Interviewer: How does a binder cover exposed tryptophans when they sit among polar and acidic side chains that are costly to pull out of water? That is the problem at this site on a Streptomyces peptidoglycan binding-like domain-containing protein.

The target sequence is: MPPPPAAKDPRCPTPVPPAPLAPTLRYGDSGAEVEKLQRLLAARGVYSGKFDGKYGTRTENAVSTFQWQNDIEGDDWGVYGPATRRALEG

The starting binder, a nanobody, is: EVQLQASGGGFVQPGGSLRLSCAASGAISSDGLMGWFRQAPGKEREFVSAIKTRRRIIHYYADSVKGRFTISRDNSKNTVYLQMNSLRAEDTATYYCAWIVPVGGDVLETYWGQGTQVTVSS

Predicted complex (target, then binder):
């Protein structure tokens, strides 16, 4: 079965990656995705701050603690990347 | 008390290599991570790499150094090494050894060593 053509052919399907539909979150980020993260971390008992949607020191430390407790590999320390998201959300 | 002694910095040309060492003494334990941060003039201190050895050996790398830097630990000497290959001008910074202890929930305690300078310039 031949591979589909590249995305420059508008009538052929492009590869649909199981995408990183959700962004990597890190210190300084803000928004609804950060608030969702904060609520998930609180449900796991590692976050006790406000659900203000601001990835500050408390959120970063909670992500780091989660990574440490769960032996997460592949993400930067304190960064909510694909590996950490998979462990927390998946 | 915990004391961390970093060494191995120096001047190197782009593409070159250096190996940093961090020897720990005092009341250090396996609970936590040892690792490296760096700070260039006028910039905030940033994470570089860390190693966890409790239960499993886990290596952490900032995206900017993955594939170029390798962290390792010699448990018999309580010493952590950072092998830095393919160095670039943007790697120029003071490098700090650190022991990072998750003390509960969203609180971390970090113990810092003295910095060692790494300068990458043609």
């Amino acid at each position: 079965m031949p591979p589909p053509p590249a995305a420059k052919d508008p009538r052929c399907p492009t590869p649909v990656p199981p995408a990183p539909l959700a962004p990597t979150l890190r210190y300084g980020d803000s928004g609804a995705e950060v608030e969702k993260l904060q609520r998930l971390l609180a449900a796991r008992g590692v976050y006790s701050g406000k659900f203000d949607g601001k990835y500050g020191t408390r959120t970063e430390n909670a992500v780091s603690t989660f990574q440490w407790q769960n032996d997460i590999e592949g993400d930067d320390w304190g960064v909510y990347g694909p590996a950490t998201r998979r462990a927390l959300e998946g | 008390e915990v004391q961390l002694q970093a060494s191995g910095g120096g001047f190197v040309q782009p593409g070159g290599s250096l190996r940093l060492s961090c020897a720990a003494s005092g009341a250090i334990s396996s609970d936590g991570l040892m690792g490296w941060f760096r700070q260039a003039p006028g910039k905030e201190r940033e994470f570089v790499s860390a190693i966890k050895t409790r239960r499993r050996i886990i290596h952490y790398y900032a995206d900017s150094v993955k594939g170029r830097f390798t962290i390792s630990r010699d448990n018999s000497k309580n010493t952590v090494y950072l092998q830095m290959n393919s160095l670039r001008a943007e790697d120029t910074a003071t490098y700090y050894c650190a022991w990072i202890v998750p003390v509960g929930g969203d609180v971390l305690e970090t113990y810092w060593g003295q910095g060692t300078q790494v300068t990458v310039s043609s």

Designer: Every structure and every effect on binding here is a computed judgment of a modelled interface, not a measurement. Numbering is sequential along each chain, with no antibody scheme.

At the start, the binder's CDR1 loop rests Leu33 against target Trp68 and Trp77. In CDR2, Lys52 and Arg55 pair with target Asp71, and Arg56 with target Glu73. In CDR3, Asp106 forms a salt bridge with target Arg58 and hydrogen bonds with target Val46, Ser48 and Asn61. Each candidate is built on and compared with the template, the best design so far.

Interviewer: Does the binder gain or lose affinity with tryptophan in place of Arg55, asparagine in place of Ile58 and leucine in place of Gly105?

Designer: It is predicted to lose a great deal. Arg55's salt bridge is no longer possible, Ile58 had covered target Asp71 and Glu73, and Gly105's backbone had bonded to target Thr65. No reliable binding arrangement emerges, and the blame cannot be divided.

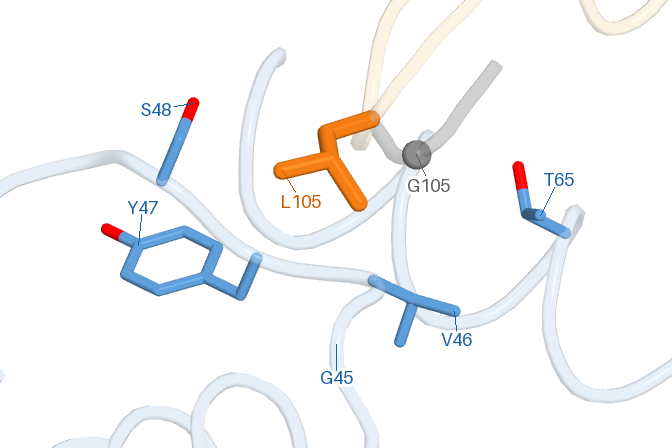
Leucine in place of Gly105 near target Val46, Tyr47 and Thr65, with the old residue gray, the new orange and the target blue. Here and below, any dashes link polar atoms that lie close in one sampled model; the text follows the consensus of the predictions, so the two can differ.

Interviewer: Which way does affinity move with tyrosine in place of Lys52, valine in place of Gly105 and asparagine in place of Asp106?

Designer: Sharply downward, in the prediction. The charges that paired with target Asp71 and Arg58 disappear together, which may be why this candidate cannot be placed with confidence. Valine's bulk could also contribute.

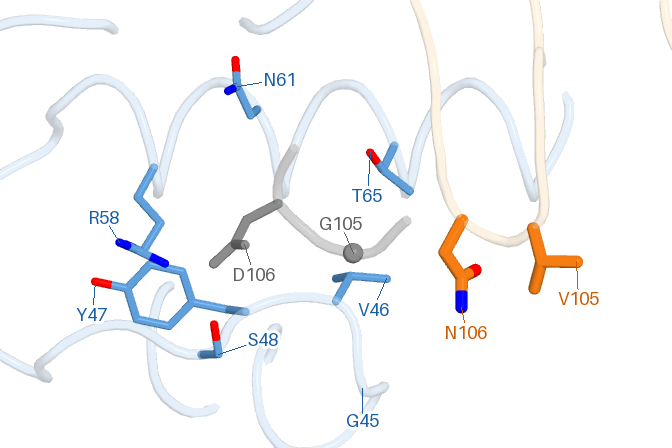
Asparagine in place of Asp106 and valine in place of Gly105, overlaid on the template's pose near target Ser48, Arg58 and Thr65.

Interviewer: How would binding shift with phenylalanine in place of Asp31, tyrosine in place of Leu33 and glutamine in place of Arg54?

Designer: It is predicted to strengthen, and this becomes the template. Phe31 lies against target Trp68, which aspartate only grazed. Tyr33 keeps leucine's tryptophan contacts and adds hydrogen bonds to the backbone of target Ser64 and Trp68. Gln54 touches Trp68 as arginine did, and the binder's framework Phe37 now meets target Trp77. Fuller aromatic cover plausibly helps, though the credit belongs to the set.

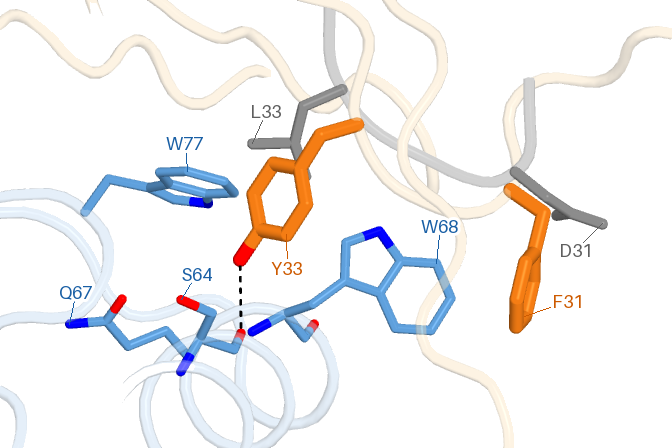
Tyrosine in place of Leu33 and phenylalanine in place of Asp31, with target Ser64, Trp68 and Trp77.

Interviewer: Would arginine in place of Tyr33 strengthen the grip?

Designer: No, the predicted grip is far weaker, with no dependable pose. Tyrosine's ring lay against target Trp68 and Trp77. Arginine can stack on aromatic rings, but burying its charge here probably costs too much.

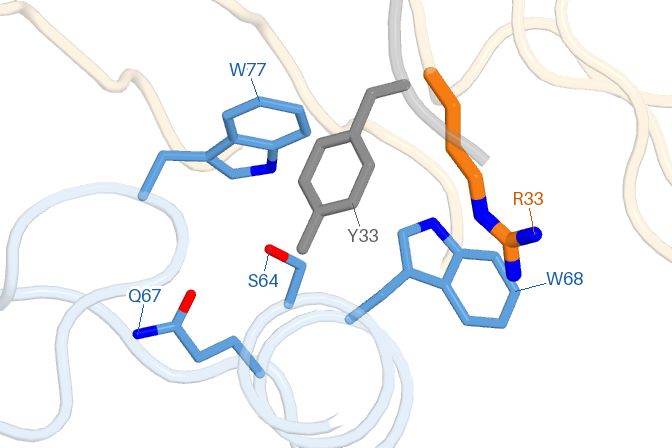
Arginine in place of Tyr33, overlaid on the template's pose beside target Trp68 and Trp77.

Interviewer: Is the binder likely to be stickier with glutamine in place of Tyr33, threonine in place of Ile100 and glycine in place of Asp106?

Designer: No, it is expected to be much less sticky. Tyr33 and CDR3's Ile100 both touched target Trp77, and their replacements are more polar. Glycine also removes the carboxylate facing target Arg58. Any of these could matter, and the new contacts are uncertain.

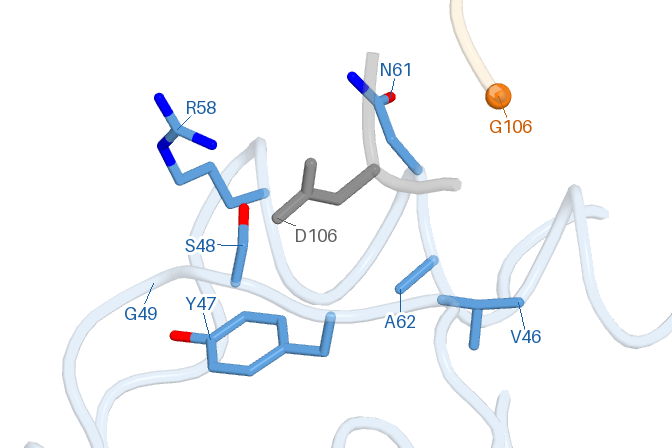
Glycine in place of Asp106, overlaid on the template's pose near target Ser48, Arg58 and Asn61.

Interviewer: Is affinity gained or lost with serine in place of Gly32, leucine in place of Tyr33 and tyrosine in place of Val107?

Designer: Predicted affinity falls heavily. Ser32 loses glycine's backbone hydrogen bond to target Trp68, and Leu33 still meets the tryptophans but lacks tyrosine's hydrogen bonds. Binder Phe37 and Ile100 come away from target Trp77. Tyr107, like valine, only brushes target Asn61, so it seems to offer little in return.

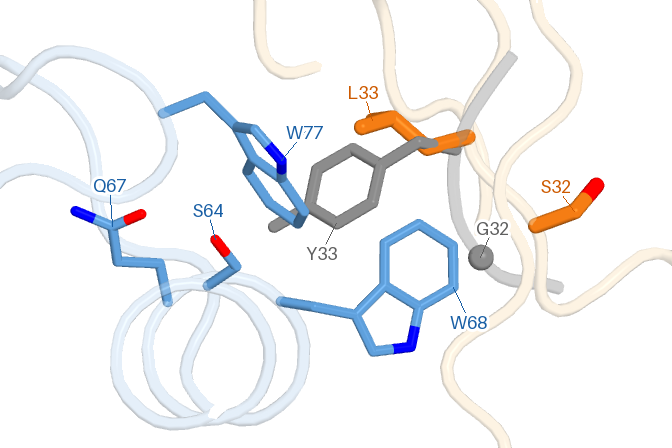
Leucine in place of Tyr33 and serine in place of Gly32, with target Ser64, Trp68 and Trp77.

Interviewer: Where does affinity go with histidine in place of Arg55 and threonine in place of Pro102?

Designer: Far downward, as computed, and the pose becomes uncertain. Arg55 bonded to the backbone of target Trp68 and Gln69 and paired with Asp71, a role that shorter, mostly neutral histidine is unlikely to fill. Pro102 rested on target Thr65 and may also have stiffened CDR3.

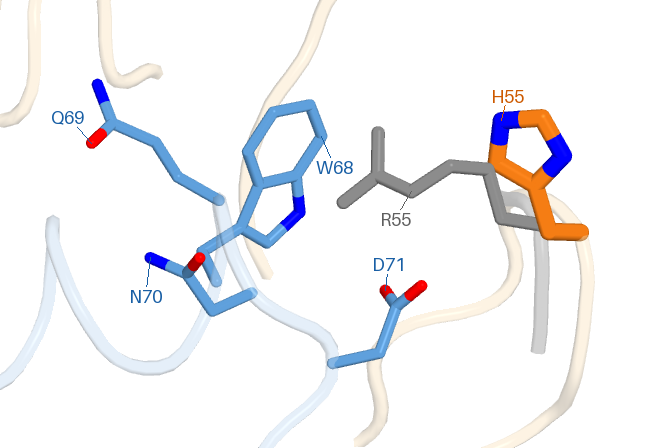
Histidine in place of Arg55, overlaid on the template's pose near target Trp68, Gln69 and Asp71.

Interviewer: How would binding respond to histidine in place of Gly32, proline in place of Arg56 and valine in place of Ile100?

Designer: It is predicted to weaken greatly. Proline removes the salt bridge to target Glu73 and restricts the CDR2 backbone. Histidine adds bulk by target Trp68, while valine has less reach toward Trp77. Without a trustworthy pose, these remain possible causes.

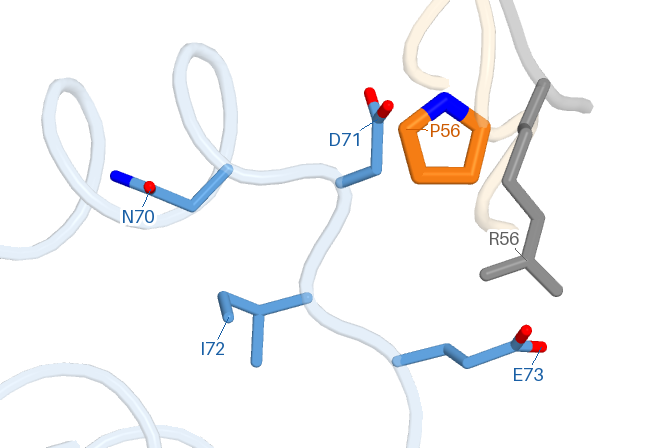
Proline in place of Arg56, overlaid on the template's pose near target Asp71 and Glu73.

Interviewer: Would aspartate in place of both Gly32 and Leu108 tighten the hold?

Designer: No, the modelled hold is far weaker, and no clear placement emerges. Gly32 bonded to target Trp68, and Leu108 in CDR3 lay against target Asn61 and Trp77. Carboxylates probably suit those ring surfaces poorly, especially on an already acidic site.

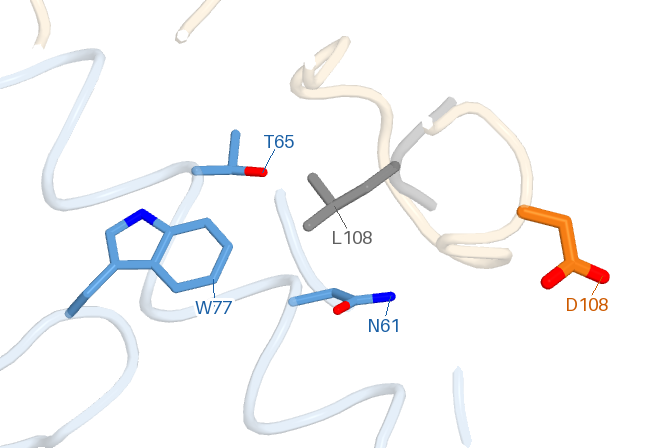
Aspartate in place of Leu108, overlaid on the template's pose near target Asn61, Thr65 and Trp77.

Interviewer: Would valine in place of Tyr33, aspartate in place of Gln54 and lysine in place of Arg56 make it stickier?

Designer: No, predicted binding is about unchanged, so the template stays. Asp54 still touches target Trp68, and Lys56 preserves the salt bridge to target Glu73. Val33 keeps target Trp77 but gives up Trp68 and tyrosine's hydrogen bonds. The contacts do not explain why that is tolerated.

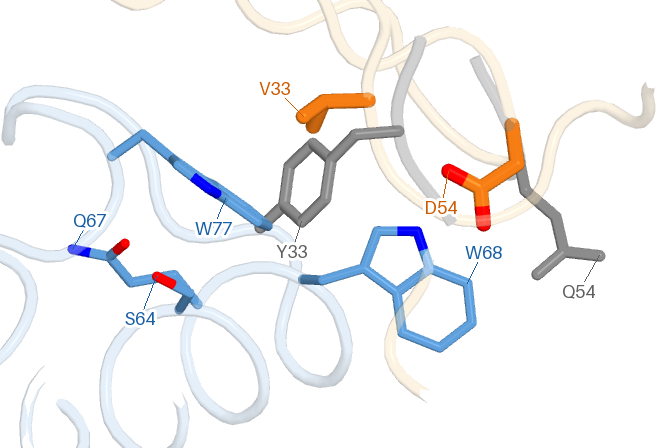
Valine in place of Tyr33 and aspartate in place of Gln54, with target Trp68 and Trp77.

Interviewer: Does a candidate with glutamate in place of Tyr33 and tyrosine in place of Arg56 gain or lose affinity?

Designer: It loses by a wide margin in the prediction, leaving its position unresolved. Glutamate would bring a charge against the target's tryptophans, and Tyr56 cannot form a salt bridge with target Glu73. Either could be responsible.

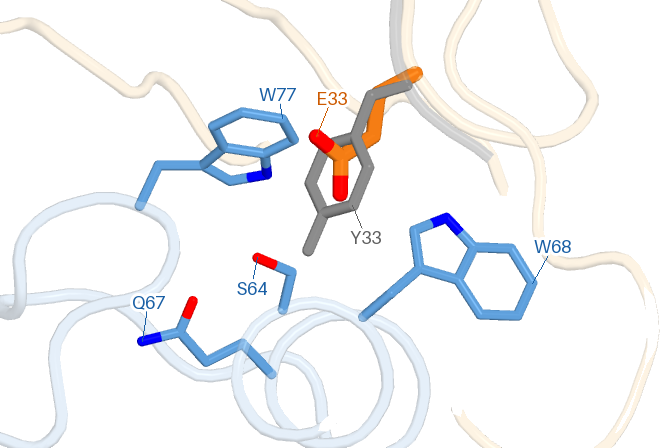
Glutamate in place of Tyr33, overlaid on the template's pose beside target Trp68 and Trp77.

Interviewer: Which direction does affinity take with tryptophan in place of Tyr33?

Designer: Steeply upward, as predicted, and Trp33 joins the template. It presses against target Ser64, Trp68 and Trp77 without tyrosine's hydrogen bonds to the backbone. As the only substitution, it earns the credit. Its broader ring probably fills this patch well enough to outweigh those bonds.

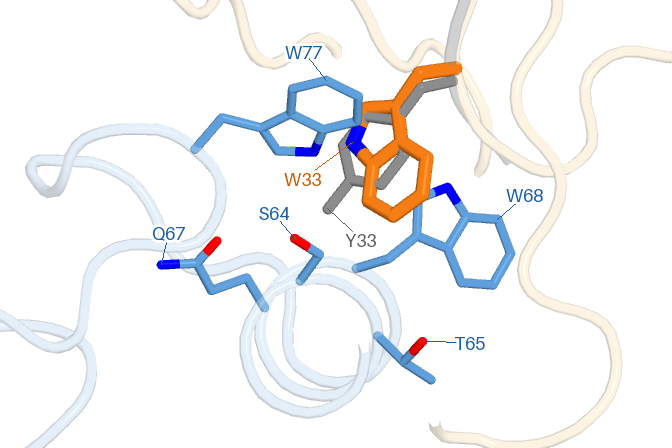
Tryptophan in place of Tyr33, with target Ser64, Trp68 and Trp77.

Interviewer: How would binding shift with alanine in place of Gly104 and phenylalanine in place of Leu108?

Designer: It is expected to strengthen, and both are carried forward. Phe108 keeps leucine's contact with target Asn61 and extends to Ser64. Ala104 skims target Thr65, where glycine had no steady contact, although binder Pro102 leaves that residue. Wider coverage of the helix may explain the gain, but neither substitution appears alone.

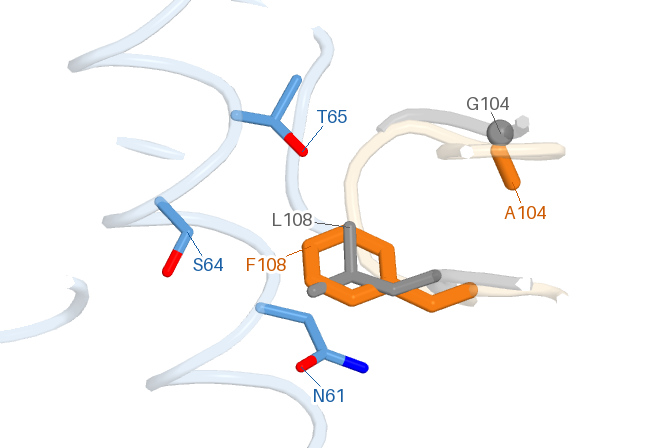
Phenylalanine in place of Leu108 and alanine in place of Gly104, with target Asn61, Ser64 and Thr65.

Interviewer: Would glutamate in place of Lys52 strengthen the grip?

Designer: No, the computed grip weakens drastically, with no convincing pose. Lysine lay along target Trp68 and paired with target Asp71. Reversing its charge probably turns that attraction into repulsion.

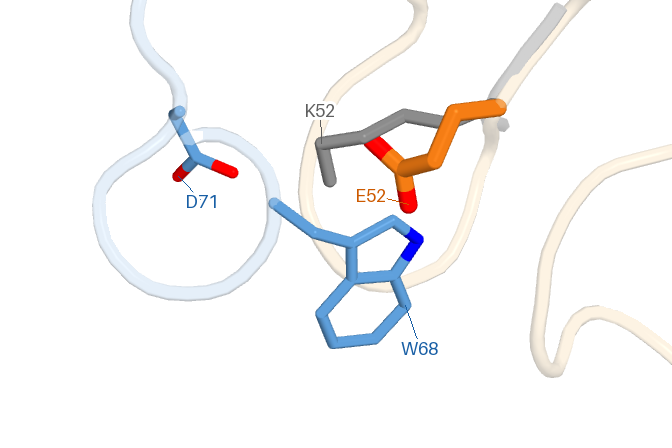
Glutamate in place of Lys52, overlaid on the template's pose beside target Trp68 and Asp71.

Interviewer: Is it likely to be stickier with alanine in place of Gly32, valine in place of Ile58 and glutamine in place of Gly105?

Designer: No, far less sticky, by prediction. Ala32 and Val58 keep their predecessors' contacts. Gln105 trades the backbone bond to target Thr65 for a bond to target Gly45 and contacts with Val46 and Tyr47, while CDR2's contacts around target Trp68 rearrange. The new contacts may come at the price of poorer seating.

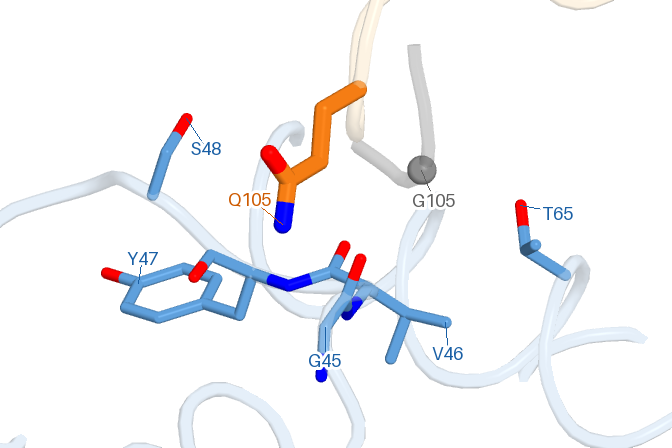
Glutamine in place of Gly105, with target Gly45, Val46, Tyr47 and Thr65.

Interviewer: Does asparagine in place of Gly32 bring a gain or a loss of affinity?

Designer: A large predicted loss. The backbone bond to target Trp68 survives, but binder Lys52 and Arg55 fit less closely against target Asp71, and binder Tyr60 leaves target Asp76. A side chain here may disturb the neighbouring loop, which would fit the losses in every other candidate that replaces Gly32.

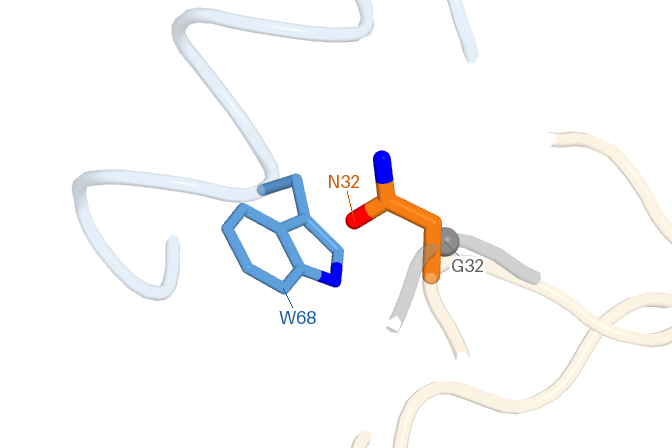
Asparagine in place of Gly32, beside target Trp68.

Interviewer: Which way does affinity move with valine in place of Phe31, phenylalanine in place of Trp33 and tryptophan in place of Ile58?

Designer: A long way down, as modelled. Val31 hardly reaches target Trp68, Phe33 loses target Ser64 and Trp77, and binder Gly32's hydrogen bond goes. Trp58 adds contact with target Ile72. Thinner cover from CDR1 is a plausible cause, though the bulk of Trp58 could contribute.

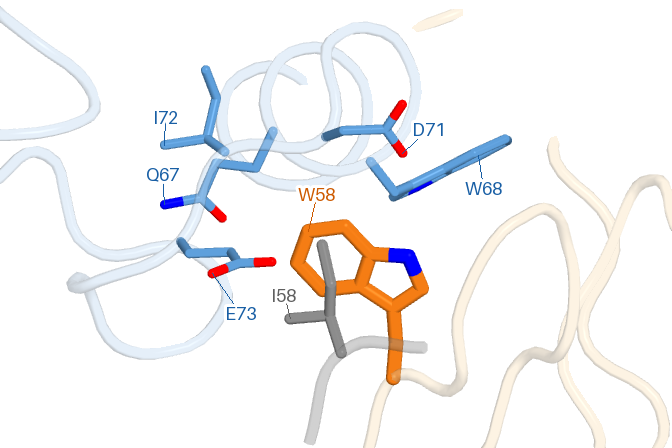
Tryptophan in place of Ile58, with target Asp71, Ile72 and Glu73.

Interviewer: How would binding change with threonine in place of Ile100, serine in place of Ala104 and phenylalanine in place of Gly105?

Designer: It is predicted to weaken severely, and the new contacts cannot be assigned. Threonine offers target Trp77 less nonpolar surface than isoleucine did. Serine adds polarity by target Thr65, and phenylalanine may crowd the loop where Gly105 bonded to that residue.

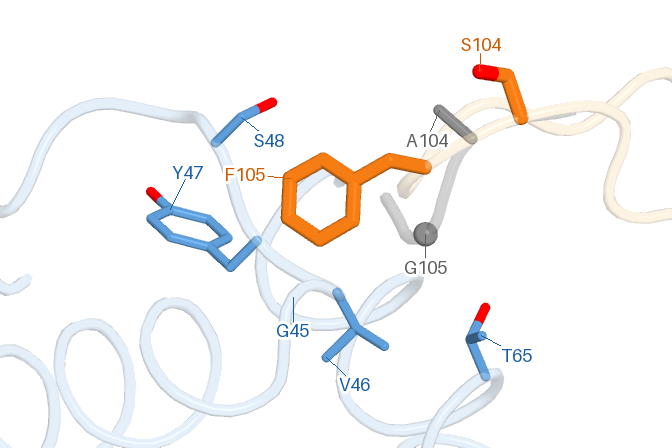
Phenylalanine in place of Gly105 and serine in place of Ala104, overlaid on the template's pose near target Val46, Tyr47 and Thr65.

Interviewer: Which design comes out best overall?

Designer: The template carrying Phe31, Trp33, Gln54, Ala104 and Phe108. It is predicted to bind far better than the starting nanobody, and its interface is modelled with confidence.

Its sequence is: EVQLQASGGGFVQPGGSLRLSCAASGAISSFGWMGWFRQAPGKEREFVSAIKTQRRIIHYYADSVKGRFTISRDNSKNTVYLQMNSLRAEDTATYYCAWIVPVAGDVFETYWGQGTQVTVSS

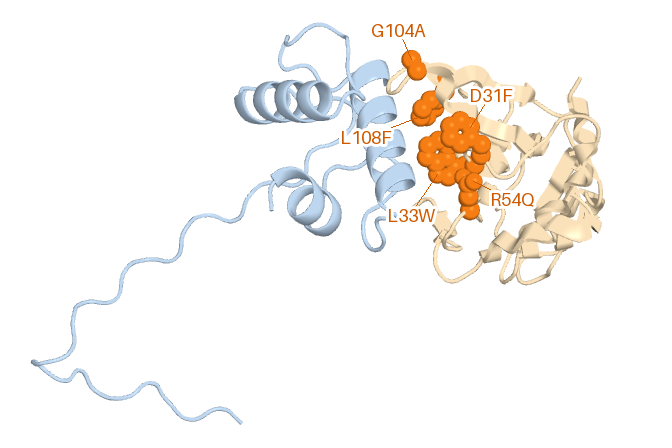
The whole final complex, with the target pale blue, the binder pale orange and side chains that differ from the start as orange spheres.

Interviewer: What does this target want from a binder?

Designer: The predictions favor broad nonpolar cover for target Trp68 and Trp77. Tryptophan at binder position 33 has the clearest support, accompanied by Phe31, Phe37, Phe47 and Ile100. Beside that core, they favor positive charges at binder positions 52 and 55, facing target Asp71. In CDR3, they favor keeping Asp106 against target Ser48 and Arg58, with Phe108 and Ala104 along the helix, though that evidence comes from combined substitutions.

They disfavor charge at binder position 33, an acid at 52 and a side chain on Gly32. Gly105 also looks best left alone, although it never changes by itself. Throughout, a close fit seems to matter more than simply adding hydrogen bonds.